Designing a minibinder against a Croceicoccus metalloendopeptidase

Our target is a Croceicoccus protein of the peptidoglycan DD-metalloendopeptidase family, possibly just one domain of it.

Target sequence: MRGVVILLVSLSMPLASAAGSGASAAEPPGHGPAPRDRDTAANRRLPVEGTILSAYHARDAAGLRNPGVTIAARASAPVIAPRAGEIAFAGPFRGHGMVVIIRHPARLTSVIAGLGELAVVPGQPVGRGALLGRAGGDPARIFYQIRCDGRPIDPLRVSEGEDR

Starting binder, 73 residues: MSEIDKLMEEIFELVKEYFEKNKGKVVSPQDALELFVLFFEIEMDFVPPGEDQEEIDKMFAAKARELLDELDQ

Structure prediction before any mutation:
């Protein structure tokens, strides 16, 4: 399962799913009182407040698993660093809008796409919560991925802090 | 595969341009190589495994070597 192409597919190939999307809207699975848009982004160290549109490993219309998480946010929502690190990349990348890549300790890397404005520059150290920029688009969609040793991992399970 | 070849070229040129624009902030040609690897891995997350994987790996290794050679002036 690969991450950034899911964002590309959402932006460039909506048509077949759009024709059938009415059926999915008629059947929202409601097993358990899922706090779908309640506090999920804020309480899970996500880079932006919003509603999770596609969770880690959720399948898209083409059957590909999301290697990160896709978040619906307000236009121009502030996008923050989920962990301390150093900016490895900040700039446009292939129709993903602006992308920020943060190198963290312990061989972790954050990839954040869908920004419309940047507030950081390459090489800049950032603390947790530092402003990276603002979400692009209306509606805004932010893709967030954490990689460990080059492999995508579940962003919502990284913060246990069990180094020892 | 011409689509993967185009992807490699696009990332190659993007990383080269980024390196030239940010030399004093991207530490070395090795840092640029790391970005090339990372961007390609991110994009390949969306390519199902196929029987051409060995050929793709060879093309990738050659392109990575080419990038280093160009940046190590």
């Amino acid at each position: 399962m690969r991450g950034v192409v899911i964002l590309l597919v959402s932006l460039s190939m909506p048509l077949a799913s759009a024709a059938g999307s009415g059926a999915s809207a008629a059947e929202p699975p409601g097993h358990g009182p899922a706090p779908r848009d309640r506090d999920t982004a804020a309480n899970r160290r996500l880079p932006v407040e919003g509603t999770i549109l596609s969770a880690y490993h959720a399948r898209d219309a083409a059957g590909l698993r999301n290697p990160g998480v896709t978040i619906a946010a307000r236009a121009s929502a502030p996008v923050i660093a989920p962990r301390a690190g150093e900016i490895a990349f900040a700039g446009p990348f292939r129709g993903h809008g602006m992308v920020v890549i943060i190198r963290h300790p312990a061989r972790l890397t954050s990839v954040i796409a869908g920004l419309g404005e940047l507030a950081v520059v390459p090489g800049q150290p950032v603390g947790r919560g530092a402003l990276l920029g603002r979400a692009g688009g209306d509606p805004a969609r932010i893709f967030y991925q954490i990689r460990c040793d080059g492999r995508p991992i579940d962003p919502l399970r990284v913060s246990e802090g069990e180094d020892r | 595969m011409s689509e993967i070849d185009k992807l490699m070229e696009e990332i190659f040129e993007l990383v080269k341009e980024y390196f030239e624009k940010n030399k004093g902030k991207v530490v070395s040609p090795q840092d640029a190589l790391e970005l090339f690897v990372l961007f390609f891995e991110i994009e390949m997350d969306f390519v199902p495994p196929g029987e051409d994987q060995e050929e793709i790996d060879k093309m990738f290794a050659a392109k990575a070597r080419e990038l280093l050679d160009e940046l190590d002036q």

The site centres on the target's strands, where F89, F93, V99, I101 and V111 offer a nonpolar surface, accompanied by the arginines R94, R103 and R147. The binder approaches it with its first two helices and the loop after helix 2. Every structure and outcome here comes from prediction, and none from experiment. Each trial makes substitutions in the template, the best binder so far, and is compared with it.

Trial 1. F39→M + E43→P ranks far worse. In helix 2, F39 lies against the target's F89, F93 and I101, while E43 touches its F93 and forms a salt bridge with its R94. The variant has no reliable pose. Proline removes the charge and probably disturbs the helix, though we cannot separate its effect from methionine's.

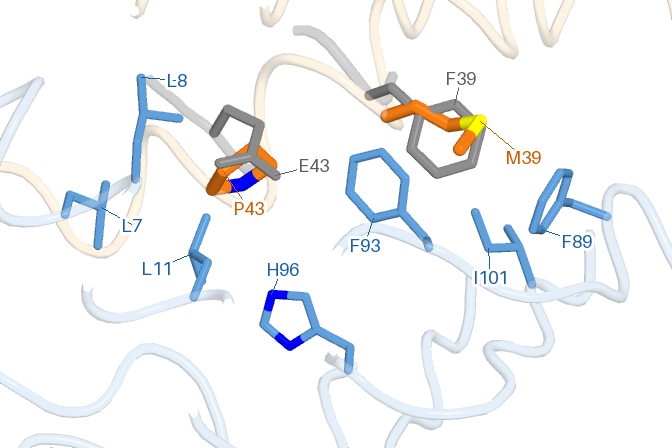
F39→M + E43→P near target F89, F93 and I101, with old side chains gray, new ones orange and target residues blue. These views use one predicted model apiece and draw its polar contacts as dashes; a bond that most other predictions lack is treated as absent in the text.

Trial 2. E34→L + I42→M, both in helix 2, ranks about level, so the template stays. Leucine gives up the salt bridge to target R103, but binder D31 takes it over, which may compensate. Position 42 trades the target's V111 and R147 for its F93 and H96.

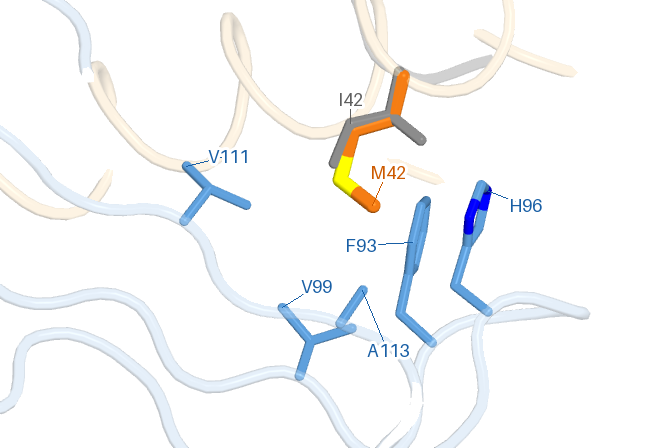
I42→M with target F93, H96, V99 and V111.

Trial 3. F39→L + F46→S is predicted to bind about as well as the template, and is not kept. Leucine retains only target F93. In the loop, serine loses the ring's contacts with target G3, I6 and P67. The pose moves, and neither aromatic ring appears essential.

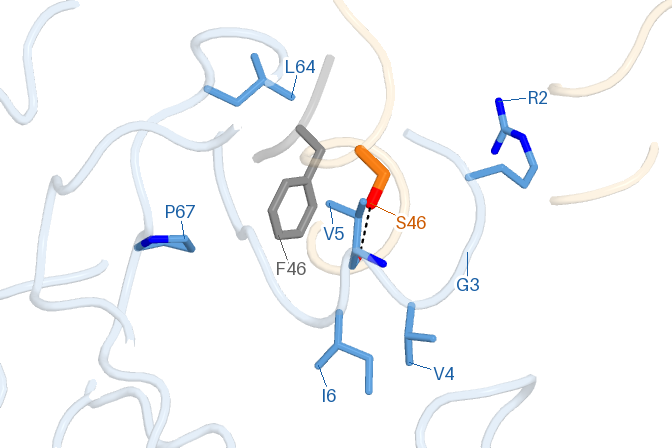
F46→S with target G3, V5, I6, L64 and P67.

Trial 4. L38→I + Q53→E is superior by the score and becomes the template. Isoleucine, in helix 2, keeps target I101 and also reaches R147. As the binder resettles, its D31 pairs with target R103 and its D45 parts from R147. Position 53, in helix 3, has no stable contact either way, so isoleucine's fit is the likelier cause, though it is not tested alone.

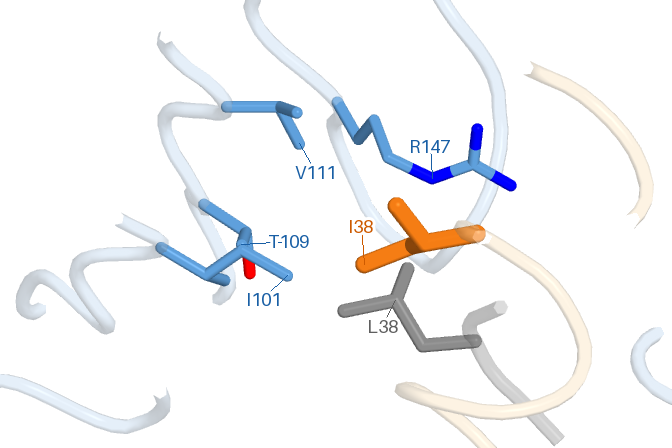
L38→I with target I101, T109, V111 and R147.

Trial 5. With the loop substitutions V26→G + P49→D, the binder is less likely to bind, by the model. Aspartate gains a salt bridge to target R2, while glycine loses a faint touch on target P122 and G123. The pose changes, and binder Y18 loses its hydrogen bond to the backbone of target A90, perhaps outweighing the new charge pair.

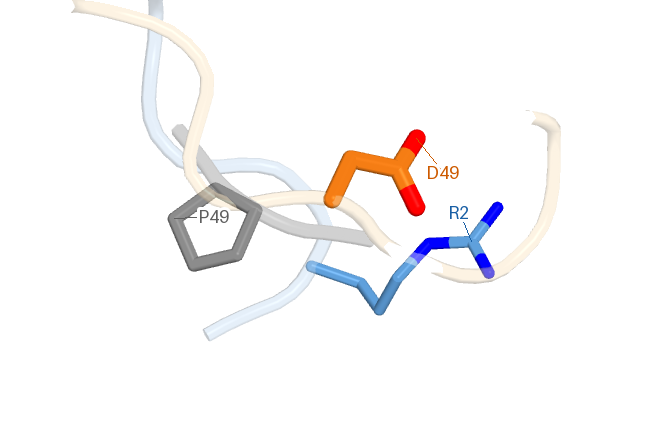
P49→D with target R2.

Trial 6. L14→F + V26→F + F39→Q + M44→V is far inferior by the score, and yields no dependable pose. L14, in helix 1, and F39 both cover the target's F89 and F93; the two loop positions contribute little contact. Extra bulk at 14 or a polar amide at 39 could each spoil that nonpolar fit.

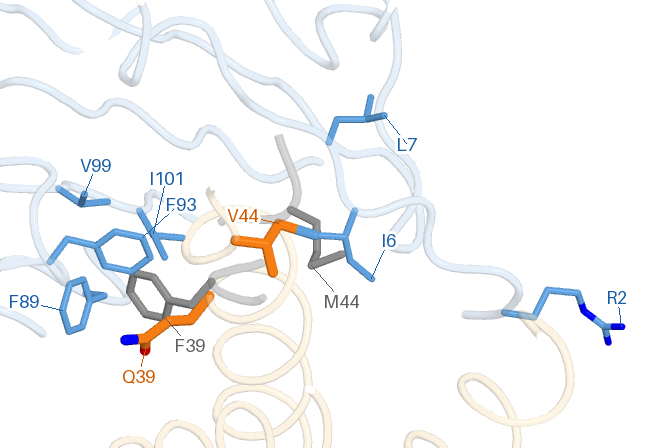
F39→Q and M44→V with target R2, F89, F93 and I101.

Trial 7. V26→N + L35→Y is predicted to bind much worse. Asparagine makes no lasting contact. Tyrosine, in helix 2, leaves target F89 for A88, R103 and T109, and binder Y18 loses its hold on target F89, A90 and P122. The larger ring seems to win its contacts by displacing helix 1.

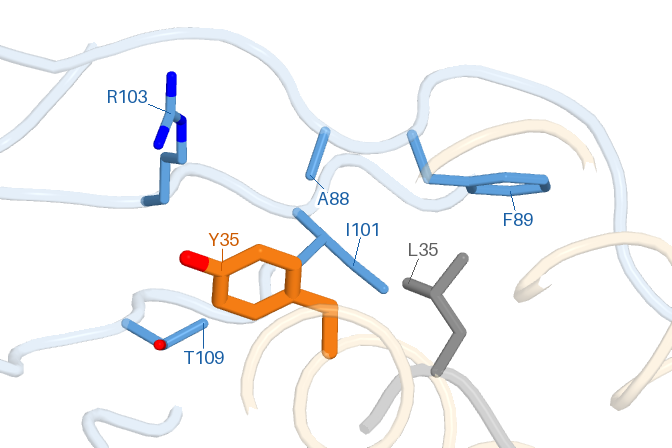
L35→Y with target A88, F89, R103 and T109.

Trial 8. E10→W + V37→I + I38→V + E43→I ranks far below the template. Both glutamates formed salt bridges with target R94, which neither replacement can do, and E43's hydrogen bond to target H96 goes too. The shorter valine at 38 only grazes target I101, and position 37 loses a marginal contact. Leaving R94 without its acidic partners is a plausible cost.

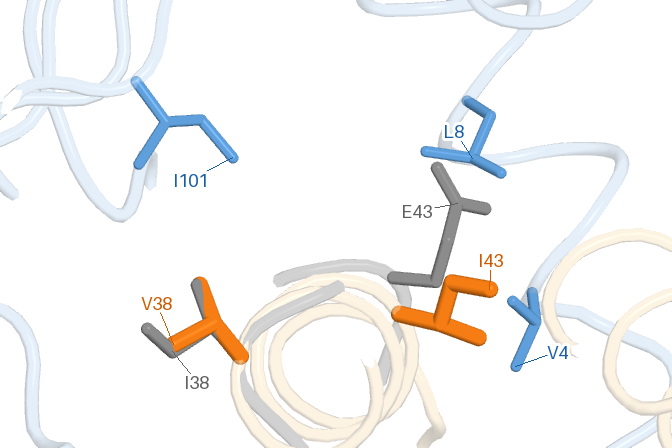
E43→I and I38→V with target V4, L8 and I101.

Trial 9. The model finds N22→Y + E41→I much less likely to bind. Position 22, in helix 1, still rests on target P122. Position 41, in helix 2, still meets target R147, but the salt bridge is gone and the pose shifts. A hydrocarbon side chain is probably a poor partner for that charged group.

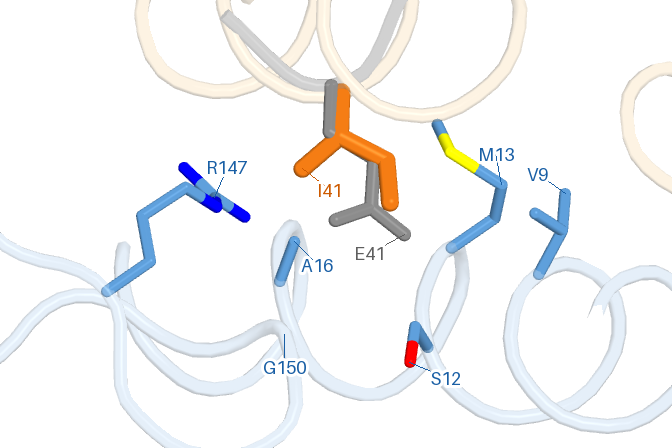
E41→I with target S12, M13 and R147.

Trial 10. E43→T + F46→W is inferior by the score. Threonine stays against the target's F93 and H96 but loses the R94 salt bridge and the H96 hydrogen bond. Tryptophan finds target R2, where F46 now has no regular partner. That gain apparently cannot replace the polar contacts.

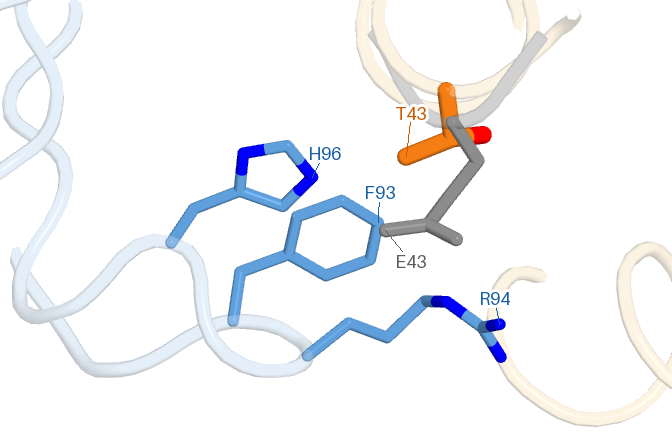
E43→T with target F93, R94 and H96.

Trial 11. E10→V + Y18→L + D31→E + I56→V ranks much worse. Valine at 10 drops its salt bridge to target R94. Leucine keeps target F89 but loses P122 and has no hydroxyl to offer the A90 backbone. E31 still pairs with target R103, and position 56 stays off the interface, so the helix 1 losses are the natural suspects.

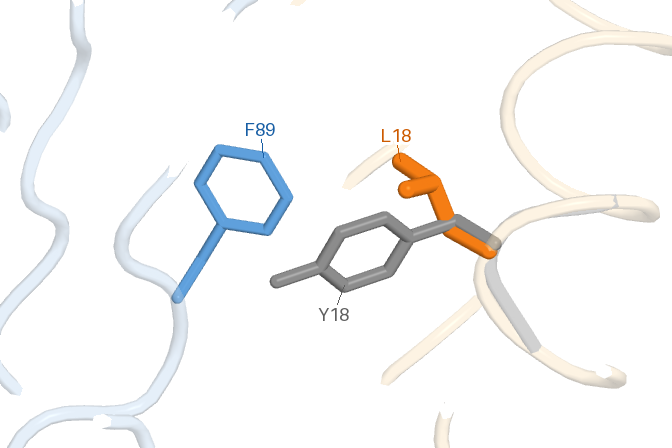
Y18→L with target F89.

Trial 12. F39→A + E43→D is predicted to bind far worse, and the model cannot place it with confidence. Alanine leaves little to cover the target's F89, F93 and I101. Aspartate keeps the charge but may be too short to serve target R94 and H96 together.

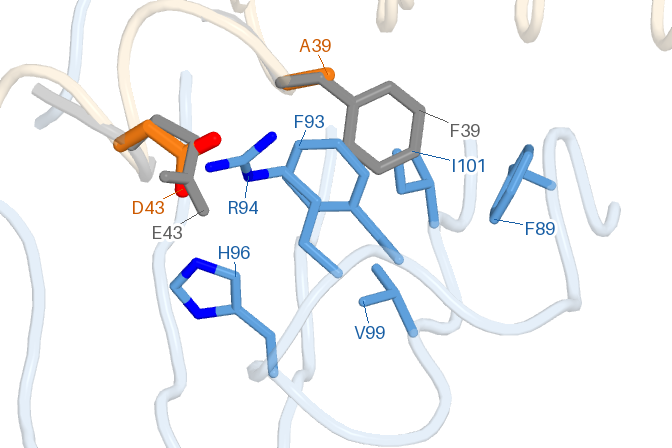
E43→D + F39→A with target F89, F93, R94, H96 and I101.

Trial 13. V26→I + V37→M + F39→L + E41→V ranks worse. I26 reaches target G123, M37 finds no partner, and L39 again keeps only target F93. Valine at 41 touches target R147 without a salt bridge, and binder Y18 loses its backbone hydrogen bond. Since L39 was tolerated in trial 3, these polar losses look more relevant.

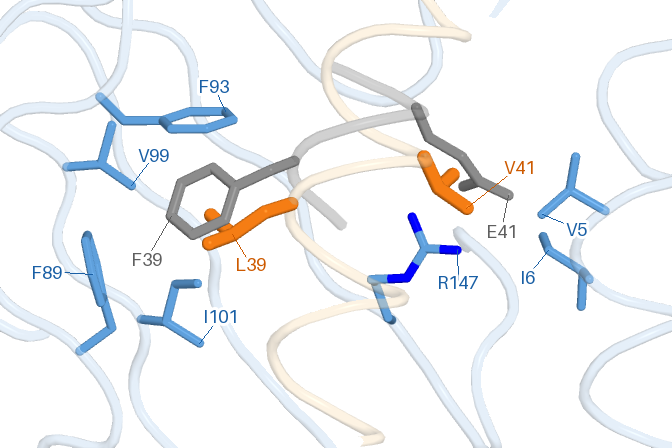
F39→L and E41→V with target I6, F93 and R147.

Trial 14. E41→Q + I42→L is predicted to bind better, and both are carried forward. Glutamine replaces the salt bridge to target R147 with a hydrogen bond, suggesting that a polar partner suffices. In the adjusted pose, leucine sits against the target's F93, V111 and F143, whereas isoleucine only brushed H96 and V111. Branching farther from the backbone may suit this hollow.

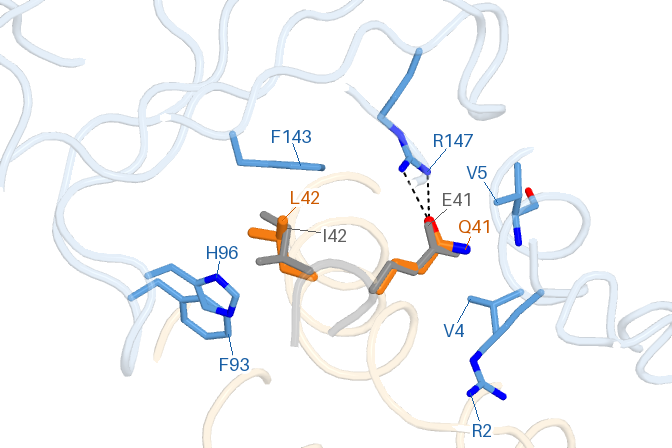
E41→Q + I42→L with target F93, H96, F143 and R147.

Trial 15. V37→I + F39→M + L42→I + M44→A is far less likely to bind, by the model. Back at isoleucine, position 42 keeps only target V111, and M39 loses target I101. Alanine surrenders position 44's contacts with target R2, and I37 has no steady partner. Thinner packing around the target's F93 and I101 may explain much of the drop.

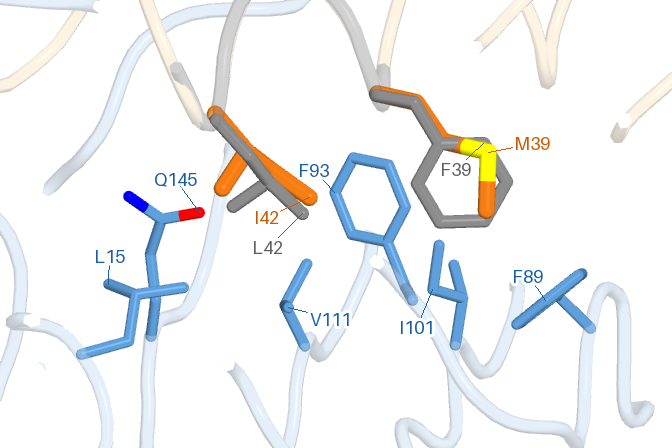
L42→I and F39→M with target F89, F93, I101 and V111.

Trial 16. V26→G + V27→F + F39→L + D45→P ranks better and becomes the template. The new side chains touch little: G26 lets go of target P122 and G123, F27 skims A88, L39 keeps F93, and P45 lightly meets L11, S12 and P67. The binder repositions, however, so its L14 gains target F89 and its L42 exchanges target V111 for H96 and V99. The benefit may lie in that repacking, with no single substitution to credit.

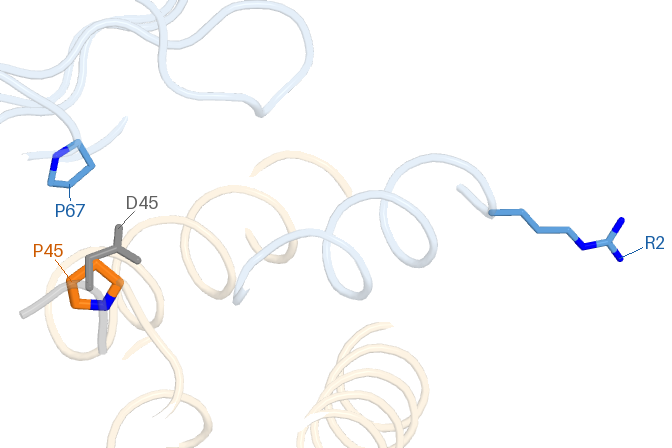
D45→P with target R2 and P67.

Trial 17. I11→Q + V47→I is greatly inferior by the score. Position 11, in helix 1, still touches target F93, and loop position 47 remains peripheral, though the pose moves. The contacts say little about so large a drop; glutamine may simply be too polar beside that ring.

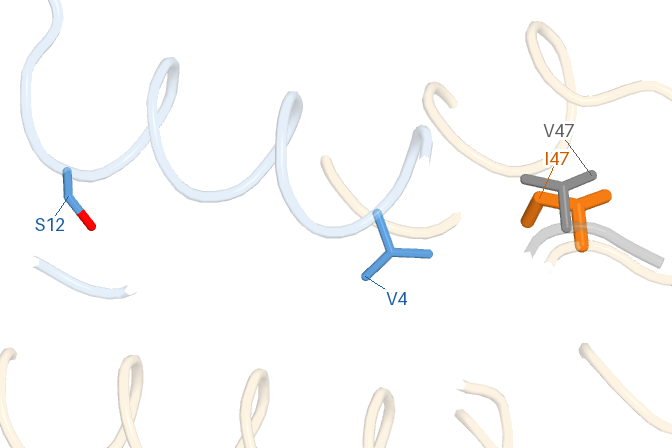
V47→I with target V4 and S12.

The best design is the template from trial 16, which ranks far better than the start and has a confidently predicted interface. It carries V26→G + V27→F + L38→I + F39→L + E41→Q + I42→L + D45→P + Q53→E.

Final binder: MSEIDKLMEEIFELVKEYFEKNKGKGFSPQDALELFVILFQLEMPFVPPGEDEEEIDKMFAAKARELLDELDQ

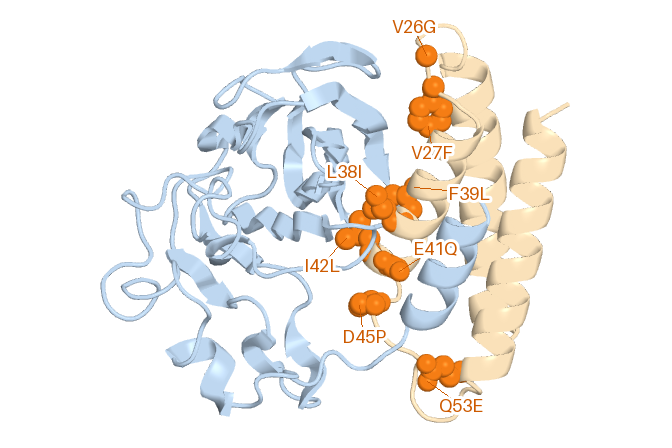
The final complex, with the target pale blue, the binder pale orange and side chains that differ from the start as orange spheres.

So what does this target want? With substitutions always tested in groups, the lessons are inferences. The predictions favor a nonpolar centre: binder I11, L14, L35 and L39 over the target's F89 and F93, I38 against its I101 and V111, and L42 among its F93, H96, V99 and F143. Either leucine or phenylalanine can serve at 39.

Around that centre, they favor polar partners: binder E10 and E43 for target R94, D31 for R103, and Q41 for R147. Binder Y18 lies on target F89 and P122 and hydrogen bonds to the backbone, at A88 in the final pose. Contacts with the target's N-terminal segment vary between poses and are a weaker guide.

The predictions argue against replacing E10, Y18 or E43, putting polar residues at 11 or 39, shrinking 39 to alanine, enlarging 35 to tyrosine, or making 41 nonpolar.